# Shaping a minibinder for PRELI domain containing 2

The target is PRELI domain containing 2: MQESKMGVVVEVKKVYPYPFQHVVISYLNKYPTPLEKHVSAIKTVEEKTDPETGVVYRRRIATCNNVIPSFLRKFSILNVPNVYLEEESWLDMKMRVMTLRSHCITWAQYASLNEESVYRESTENSNWTEFIQKGTIKITGAGLLNCVLETFAQTFLKQGVKRAKMADSRYVTQRPRSRRPAAKEKEEPSC

The starting minibinder: MSEEEKLEEKIKEFKKLIKKMMEYFEEKVEEEEEEDDDDDDDDRFLYFKLLLFILAVVAVLISE

Co-folded model of the target and the binder:
């Protein structure tokens, strides 16, 4: 009997000390950048604006370099040059919230990698942006192997989550240095 | 070979691959810290998630 199991789950919560529009624009323009090592391309394949709400839906495909370690090359299915991720986003600039969903297209027949993320203006300080992300990795049909993965992944995921918190601090500090006062003159293109 | 023995062999193989992946990840982390050039940590987090996802795929492949 196959048992349905919730996969390996991680949540990330962060507060950026920058206004919503600044954080979101930085995120959406991050890829491709000279600073990104593992994402070689990102392409918007669909974009729609809801005329009633102004919410902008985007679907993007990210091309990631396949980083398979040599000891896994015995699995021929893993020997592909690229891994593809699909990202959907719903940007509501009026309500100052952006919701994202992403999943890995590559090898989806074997396992799923799904993420849901939210950026929103902080209720405590309108010059801050809250970020919450929940990621899930699930496999099928591998009962005890699932358990082994889940047991191991908690430590593995904690290291990755810790590093993401460090990156967020550096990510927002890449603004031009001449913007110490609120750089309002270039902040929001008015919608 | 009994089904139980087959499963035990698969679990051992998977645990061995997990150990190798952890060693691989730790090596990569040490390389980035040695550079100390403030690389994009979001890229590191994506890379980490992809490695873990690859392990999930491997678990299925071993089970087949």
């Amino acid at each position: 009997m196959q048992e349905s199991k919730m996969g390996v789950v991680v949540e990330v919560k962060k507060v950026y000390p920058y206004p919503f529009q600044h954080v979101v624009i930085s995120y959406l323009n991050k890829y491709p950048t000279p600073l990104e090592k593992h994402v070689s391309a990102i392409k918007t394949v669909e974009e729609k604006t809801d005329p009633e709400t102004g919410v902008v839906y985007r679907r993007r495909i990210a091309t990631c370099n396949n980083v398979i370690p040599s000891f896994l090359r015995k699995f021929s299915i893993l020997n592909v040059p690229n891994v593809y991720l699909e990202e959907e986003s719903w940007l509501d600039m009026k309500m100052r919230v952006m919701t994202l969903r992403s999943h890995c297209i590559t090898w989806a027949q074997y396992a799923s990698l799904n993420e849901e993320s939210v950026y929103r203006e902080s209720t405590e300080n309108s010059n801050w942006t809250e970020f919450i992300q929940k990621g899930t990795i699930k496999i099928t049909g591998a009962g005890l192997l699932n358990c082994v993965l889940e047991t191991f992944a908690q430590t593995f995921l904690k290291q990755g989550v810790k590093r993401a918190k460090m990156a967020d601090s550096r990510y927002v500090t890449q603004r031009p240095r001449s913007r110490r006062p609120a750089a309002k003159e270039k902040e929001e293109p008015s919608c | 070979m009994s089904e139980e023995e087959k499963l035990e062999e698969k679990i051992k193989e998977f645990k061995k691959l997990i150990k190798k992946m952890m060693e691989y990840f730790e090596e990569k982390v040490e390389e980035e810290e040695e550079e100390d050039d403030d690389d994009d940590d979001d890229d590191r987090f994506l890379y980490f998630k992809l490695l873990l996802f690859i392990l999930a795929v491997v678990a299925v492949l071993i089970s087949e």

All structures here are computed, and every effect on binding is a prediction drawn from those models rather than a measurement.

## The two helices and their connecting loop

The first candidate makes four changes to the binder: Lys15→Met, Asp40→Lys, Asp42→Ser and Ile62→Tyr. With these present, its predicted hold loosens sharply. Ser42 replaces a salt bridge to target Lys30 with a hydrogen bond, and Lys40 finds no steady partner. Met15 still meets target Val148, while Tyr62 keeps target Phe75 but loses Leu145. No single change can be blamed.

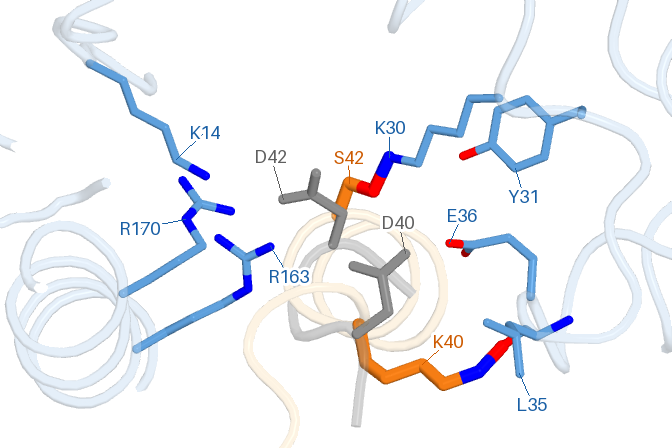
Asp42→Ser and Asp40→Lys near target Lys30 and Glu36, with old side chains gray, new ones orange and target residues blue. Throughout, dashed lines are the polar contacts of just the one model drawn; the discussion ignores those that don't recur across predictions.

Phe53→Tyr and Val58→Met render the binder much less potent in the prediction. Phe53 had nestled among target Cys104, Trp107, Ala111, Ser112, Leu113 and Ile137. The binder now docks differently, with Tyr53 against target Val67, Ile68 and Pro69, and Met58 moved from target Leu72 and Phe75 to Ile139 and Leu149. The largely nonpolar pocket may have no place for a hydroxyl, though the longer methionine could also be responsible.

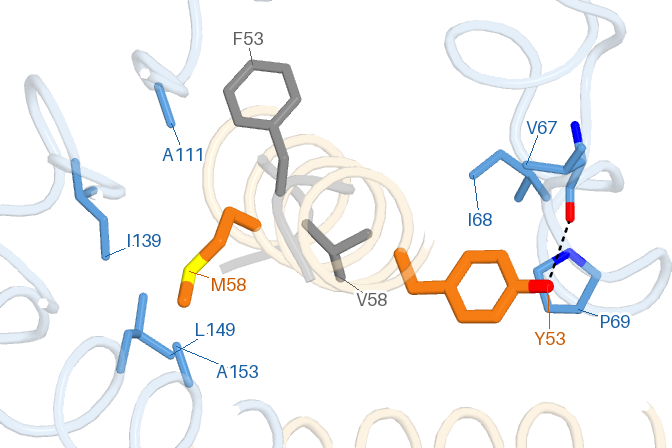
Phe53→Tyr and Val58→Met, with the binders overlaid, near target Val67, Pro69, Ile139 and Leu149.

For Lys10→His, Met21→Leu, Asp40→Ser and Glu64→Val, predicted affinity falls far below the start. No reliable binding arrangement emerges. Of the replaced residues, Met21 had the clearest packing role, lying on target Pro69 and Phe71. A branched leucine might fit there less easily, but that is a guess.

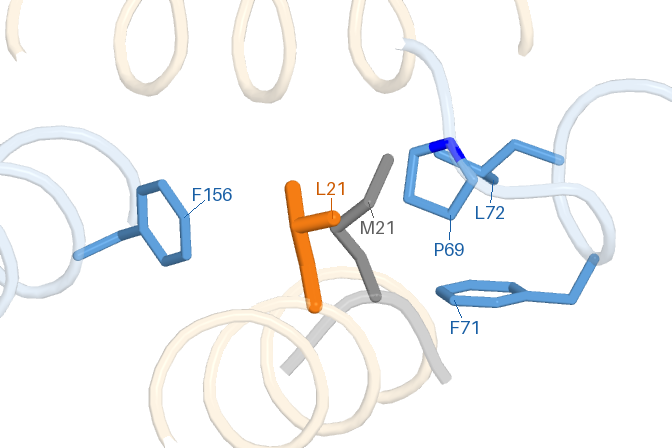
Met21→Leu beside target Pro69, Phe71, Leu72 and Phe156.

With Met22→Tyr and Glu64→Trp, the modelled grip weakens greatly, and again the binder's placement is uncertain. Met22 had rested on target Phe152 and Phe156, while Glu64 only grazed target Tyr110. Both replacements are bulky, but there are no trustworthy new contacts to show whether size is the problem.

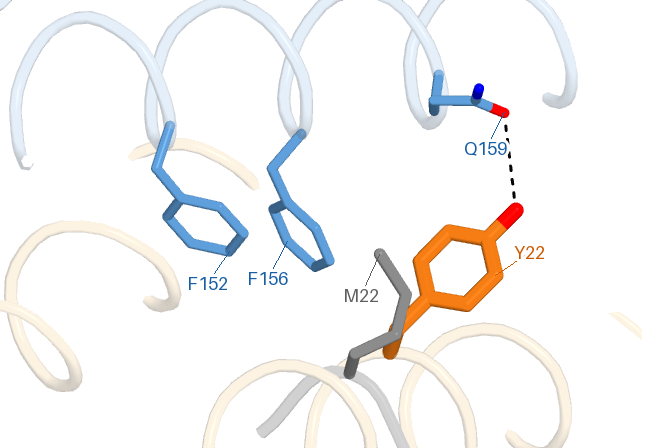
Met22→Tyr beside target Phe152, Phe156 and Gln159.

## Charged residues and nonpolar packing

Asp40→Gln, Asp43→Lys, Lys49→Asn and Leu52→Ala make the binder far less potent, as computed. Asp43 had hydrogen-bonded to the backbone of target His38, whereas Lys43 lies against target Glu36. Asn49 reduces a salt bridge with target Glu115 to a hydrogen bond. Ala52 cannot reach target Ile137 and Ala153 as leucine did, and Gln40 has no lasting partner. Weaker charge pairing and an underfilled pocket are both plausible costs.

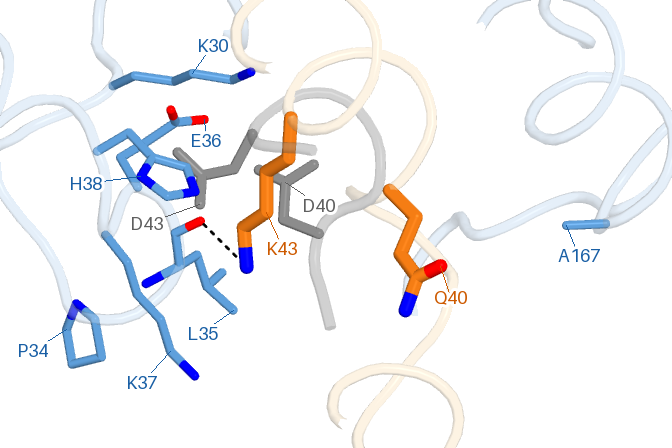
Asp43→Lys and Asp40→Gln near target Glu36, Lys37 and His38.

Next come Lys15→Arg, Lys20→Pro, Val57→Thr and Ala59→Leu: expected affinity is greatly diminished, and the complex cannot be modelled with confidence. Proline tends to break helices, and here it replaces a lysine that leaned on target Phe71. Thr57 also puts a hydroxyl where valine touched target Leu78, Trp107 and Tyr110. Either could contribute.

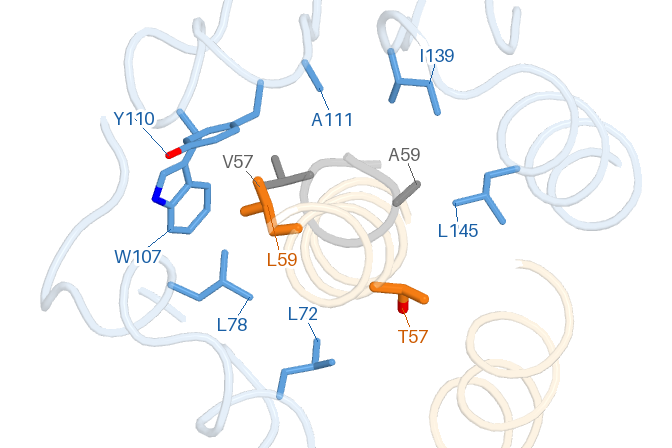
Ala59→Leu and Val57→Thr, overlaid on the earlier pose, near target Leu78, Trp107, Tyr110 and Leu145.

Given Tyr24→Ala, Asp40→Arg, Leu46→Ile and Val57→Leu, the predicted hold slackens considerably. Ala24 still touches target Pro69 and Leu57 keeps valine's partners, but Ile46 loses target Leu85 and Arg40 engages nothing steadily. The binder shifts, and its first helix loses contacts with target Pro69, Leu72 and Lys74. Keeping the same neighbors at a changed position does not guarantee the same overall fit.

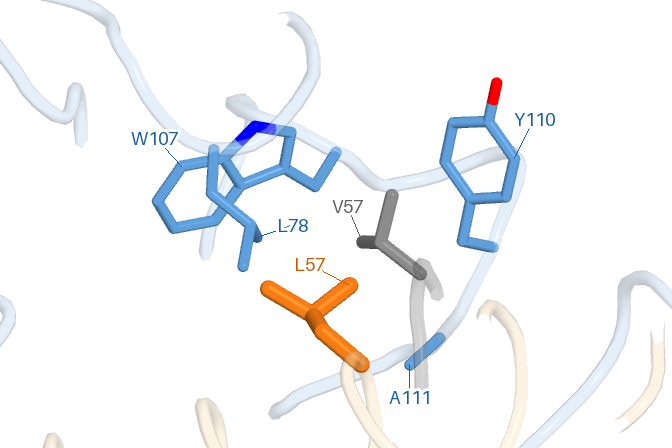
Val57→Leu among target Leu78, Trp107, Tyr110 and Ala111.

Asp40→Ala and Asp42→Ala leave predicted potency about where it was. Asp42's salt bridge to target Lys30 disappears, but so do the close approaches of like charges: Asp40 to target Glu36, and Asp42 to target Asp168. These effects may cancel, or both may be minor. Either way, losing that bridge probably does not explain the first candidate.

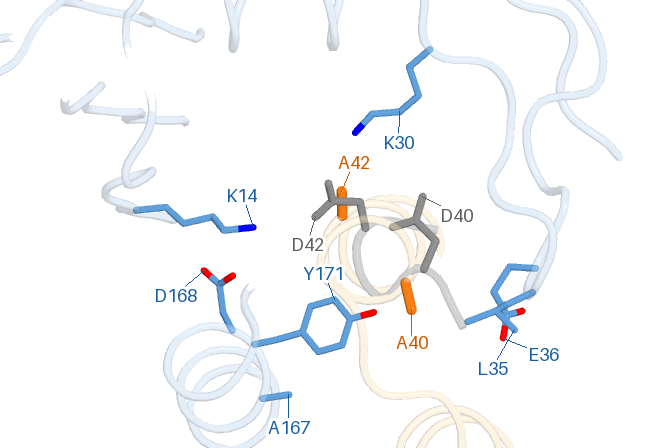
Asp42→Ala and Asp40→Ala near target Lys30, Glu36 and Asp168.

For Phe14→Tyr, Tyr47→Phe, Val57→Ala and Glu64→Phe, computed affinity drops steeply, with no dependable docking. Phe14 had covered target Leu145, Val148 and Leu149, a greasy patch that may dislike a hydroxyl. Tyr47, which met target His38 and Val67, loses its hydroxyl, and Ala57 offers less packing surface. The causes cannot be separated, and the starting binder remains the best design so far.

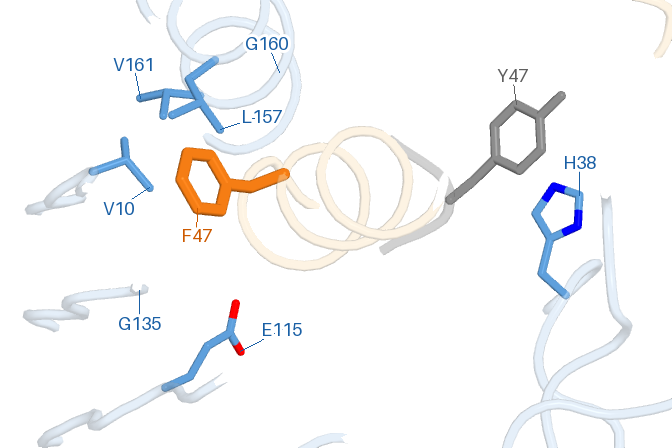
Tyr47→Phe, overlaid on the earlier pose, with target His38, Glu115 and Leu157 drawn.

## Aromatic side chains and their neighbors

With Leu17→Ile, Ile18→Gln, Phe45→Trp and Phe48→Ala, the binder's hold is predicted to tighten. Trp45 keeps target Val12 and Val161 and adds Val10 and Leu157, while Ala48 nearly withdraws from target Phe156 and Leu157. Since positions 45 and 48 are a helical turn apart, shrinking one may make room for the other. Gln18 retains target Phe152 and adds a hydrogen bond to the backbone of Val148, while Ile17 keeps target Phe75 but lets go of Phe71 and Leu72. The credit belongs to the set, and all four changes carry forward.

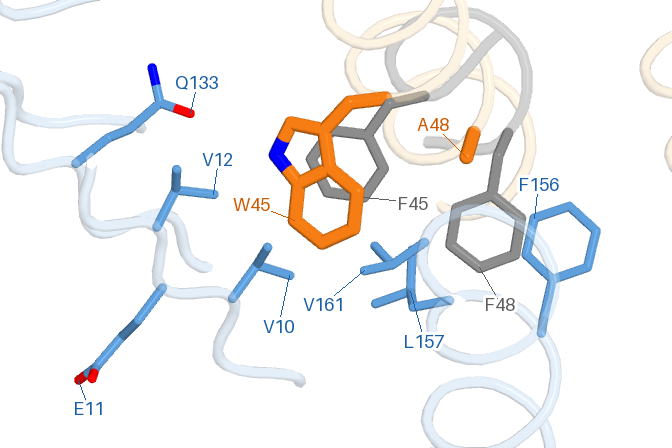
Phe45→Trp and Phe48→Ala near target Val10, Val12, Phe156, Leu157 and Val161.

Met22→Trp, Tyr24→Trp, Asp40→Glu and Ile54→Thr make the modelled binder about as potent as the best design so far. Trp22 covers much the same surface as methionine, so bulk alone seems not to be forbidden there. Trp24 trades target Phe71 for Val67 and Ile68, and Thr54 trades target Trp107 for Leu78. Glu40 preserves the salt bridge Asp40 now makes with target Lys37. These look like even exchanges, and none is kept.

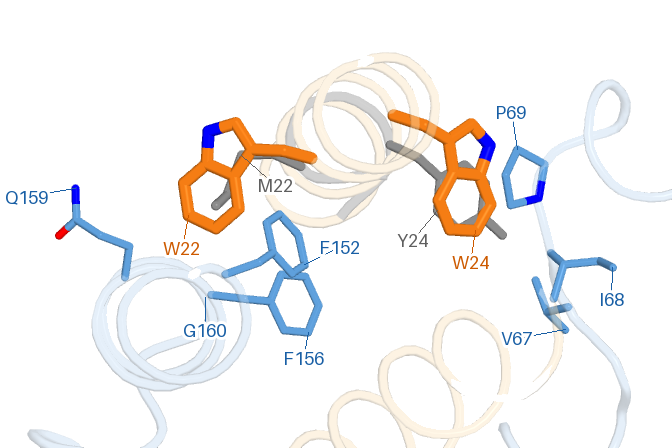
Met22→Trp and Tyr24→Trp near target Val67, Ile68, Pro69, Phe152 and Phe156.

For Asp38→Glu and Leu46→Phe, predicted affinity is essentially retained. Position 38 only brushes the target with either acid. Leu46 has no steady partner in the best design so far, while Phe46 reaches target His38, Val39, Cys64 and Leu85. The contacts do not explain why this extra packing brings no gain, and neither change is adopted.

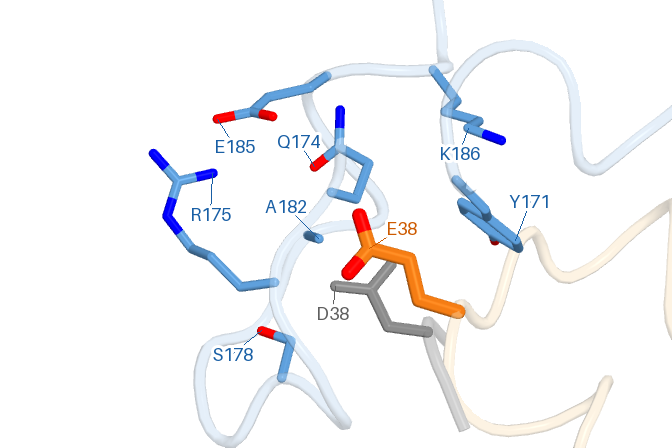
Asp38→Glu near target Tyr171 and Arg175.

Once Lys49→Ser and Phe53→Ala are in place, the expected hold loosens. Ser49 gives up the salt bridge to target Glu115 and a hydrogen bond to Gln133. Ala53 all but empties the pocket between target Cys104, Trp107 and Leu113. Both short side chains fall away from their partners, which likely explains the decline, though their shares are unknown.

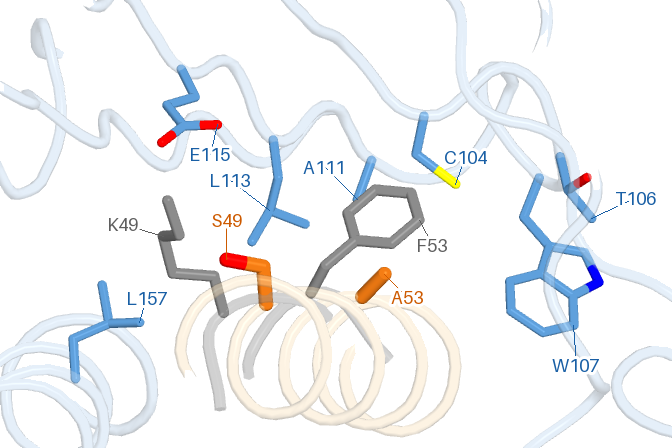
Phe53→Ala and Lys49→Ser near target Cys104, Trp107, Leu113 and Glu115.

## The middle of the second helix

Leu52→Phe and Ser63→Asp render the binder more potent in the model. Phe52 keeps leucine's contacts with target Ile137, Phe152, Ala153 and Leu157, and extends to Val8, Leu149 and Phe156. Asp63, like the serine before it, only skims the target. Fuller packing of the nonpolar pocket is the likelier cause, although the changes are not tested apart and binder Glu26 also gains a hydrogen bond to target Gln159. Both changes carry forward.

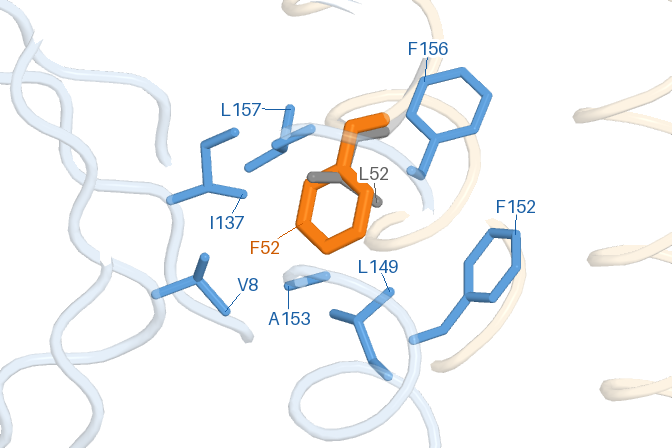
Leu52→Phe among target Val8, Ile137, Leu149, Phe152, Ala153, Phe156 and Leu157.

For Tyr24→Leu and Leu50→Met, computed affinity slips below the best design so far. Leu24 keeps target Pro69 but loses Phe71, as does nearby binder Met21. Met50 moves from target Cys64 to Val83. Thinner coverage of the target's Pro69 loop may matter, but the earlier Trp24 candidate also lost Phe71 without penalty, so that loss alone is an incomplete explanation.

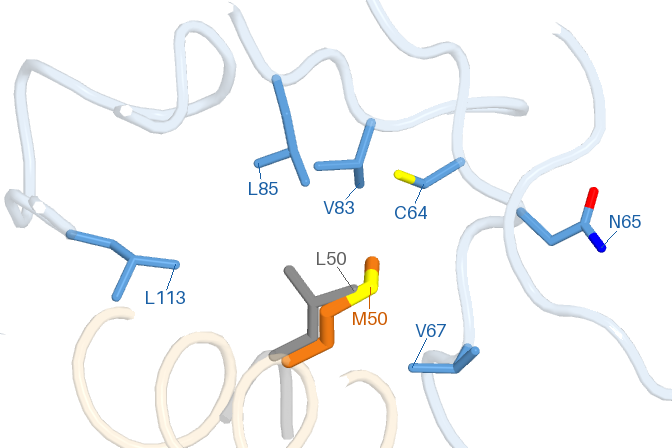
Leu50→Met near target Cys64, Val67, Val83 and Leu85.

With Tyr24→Trp and Ala56→Phe, the predicted hold becomes far weaker. Trp24 again leaves target Phe71 for Val67. Ala56 had only light contact with target Ala111, Ile137, Ile139 and Leu149; Phe56 presses on the last two, and the binder shifts. Because Trp24 was tolerated in different company, crowding by Phe56 is the stronger suspect.

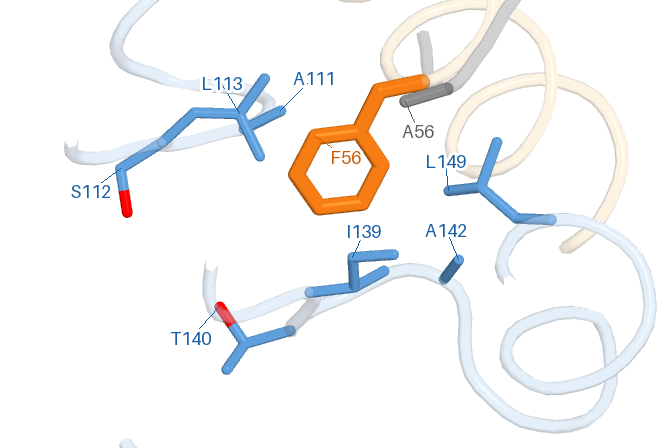
Ala56→Phe near target Ala111, Ile139 and Leu149.

## What this target wants

The best design overall combines Leu17→Ile, Ile18→Gln, Phe45→Trp, Phe48→Ala, Leu52→Phe and Ser63→Asp, and is predicted to bind better than the start, with a confidently modelled interface: MSEEEKLEEKIKEFKKIQKKMMEYFEEKVEEEEEEDDDDDDDDRWLYAKLLFFILAVVAVLIDE

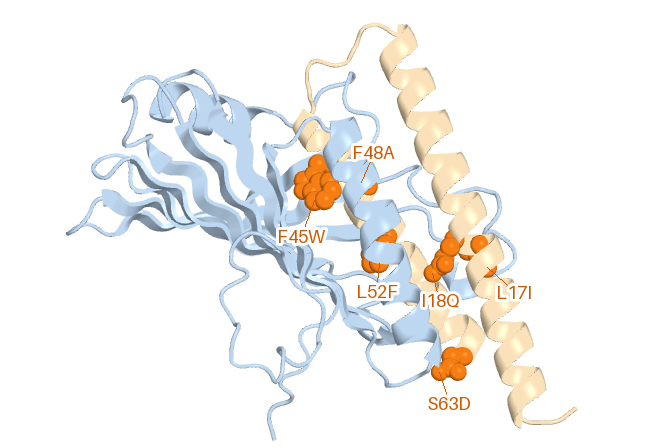
The final complex, with the target pale blue, the binder pale orange and side chains that differ from the start as orange spheres.

The predictions favor large aromatic residues at particular sites on the binder's second helix: Trp45 against target Val10, Val12 and Val161, Phe52 between target Ile137 and Phe156, and Phe53 beside target Trp107 and Leu113. They favor small residues nearby, at binder positions 48 and 56. Binder Val57, Val58, Leu61 and Ile62 extend this nonpolar face toward target Phe75 and Tyr110.

On the first helix, the favored design lays Phe14, Met22 and Phe25 along the target stretch from Leu145 to Gln159, with Met21 and an aromatic residue at 24 over target Pro69. Polar side chains fit where they have partners, such as binder Gln18 with the backbone of target Val148 and binder Lys49 with target Glu115. Binder positions 38, 40 and 42 appear more forgiving.

The models argue against shrinking binder residues 49, 52 or 53, adding hydroxyls at 14, 53 or 57, crowding 56, or putting proline in a helix. Because every candidate combines changes, each of these preferences remains an inference.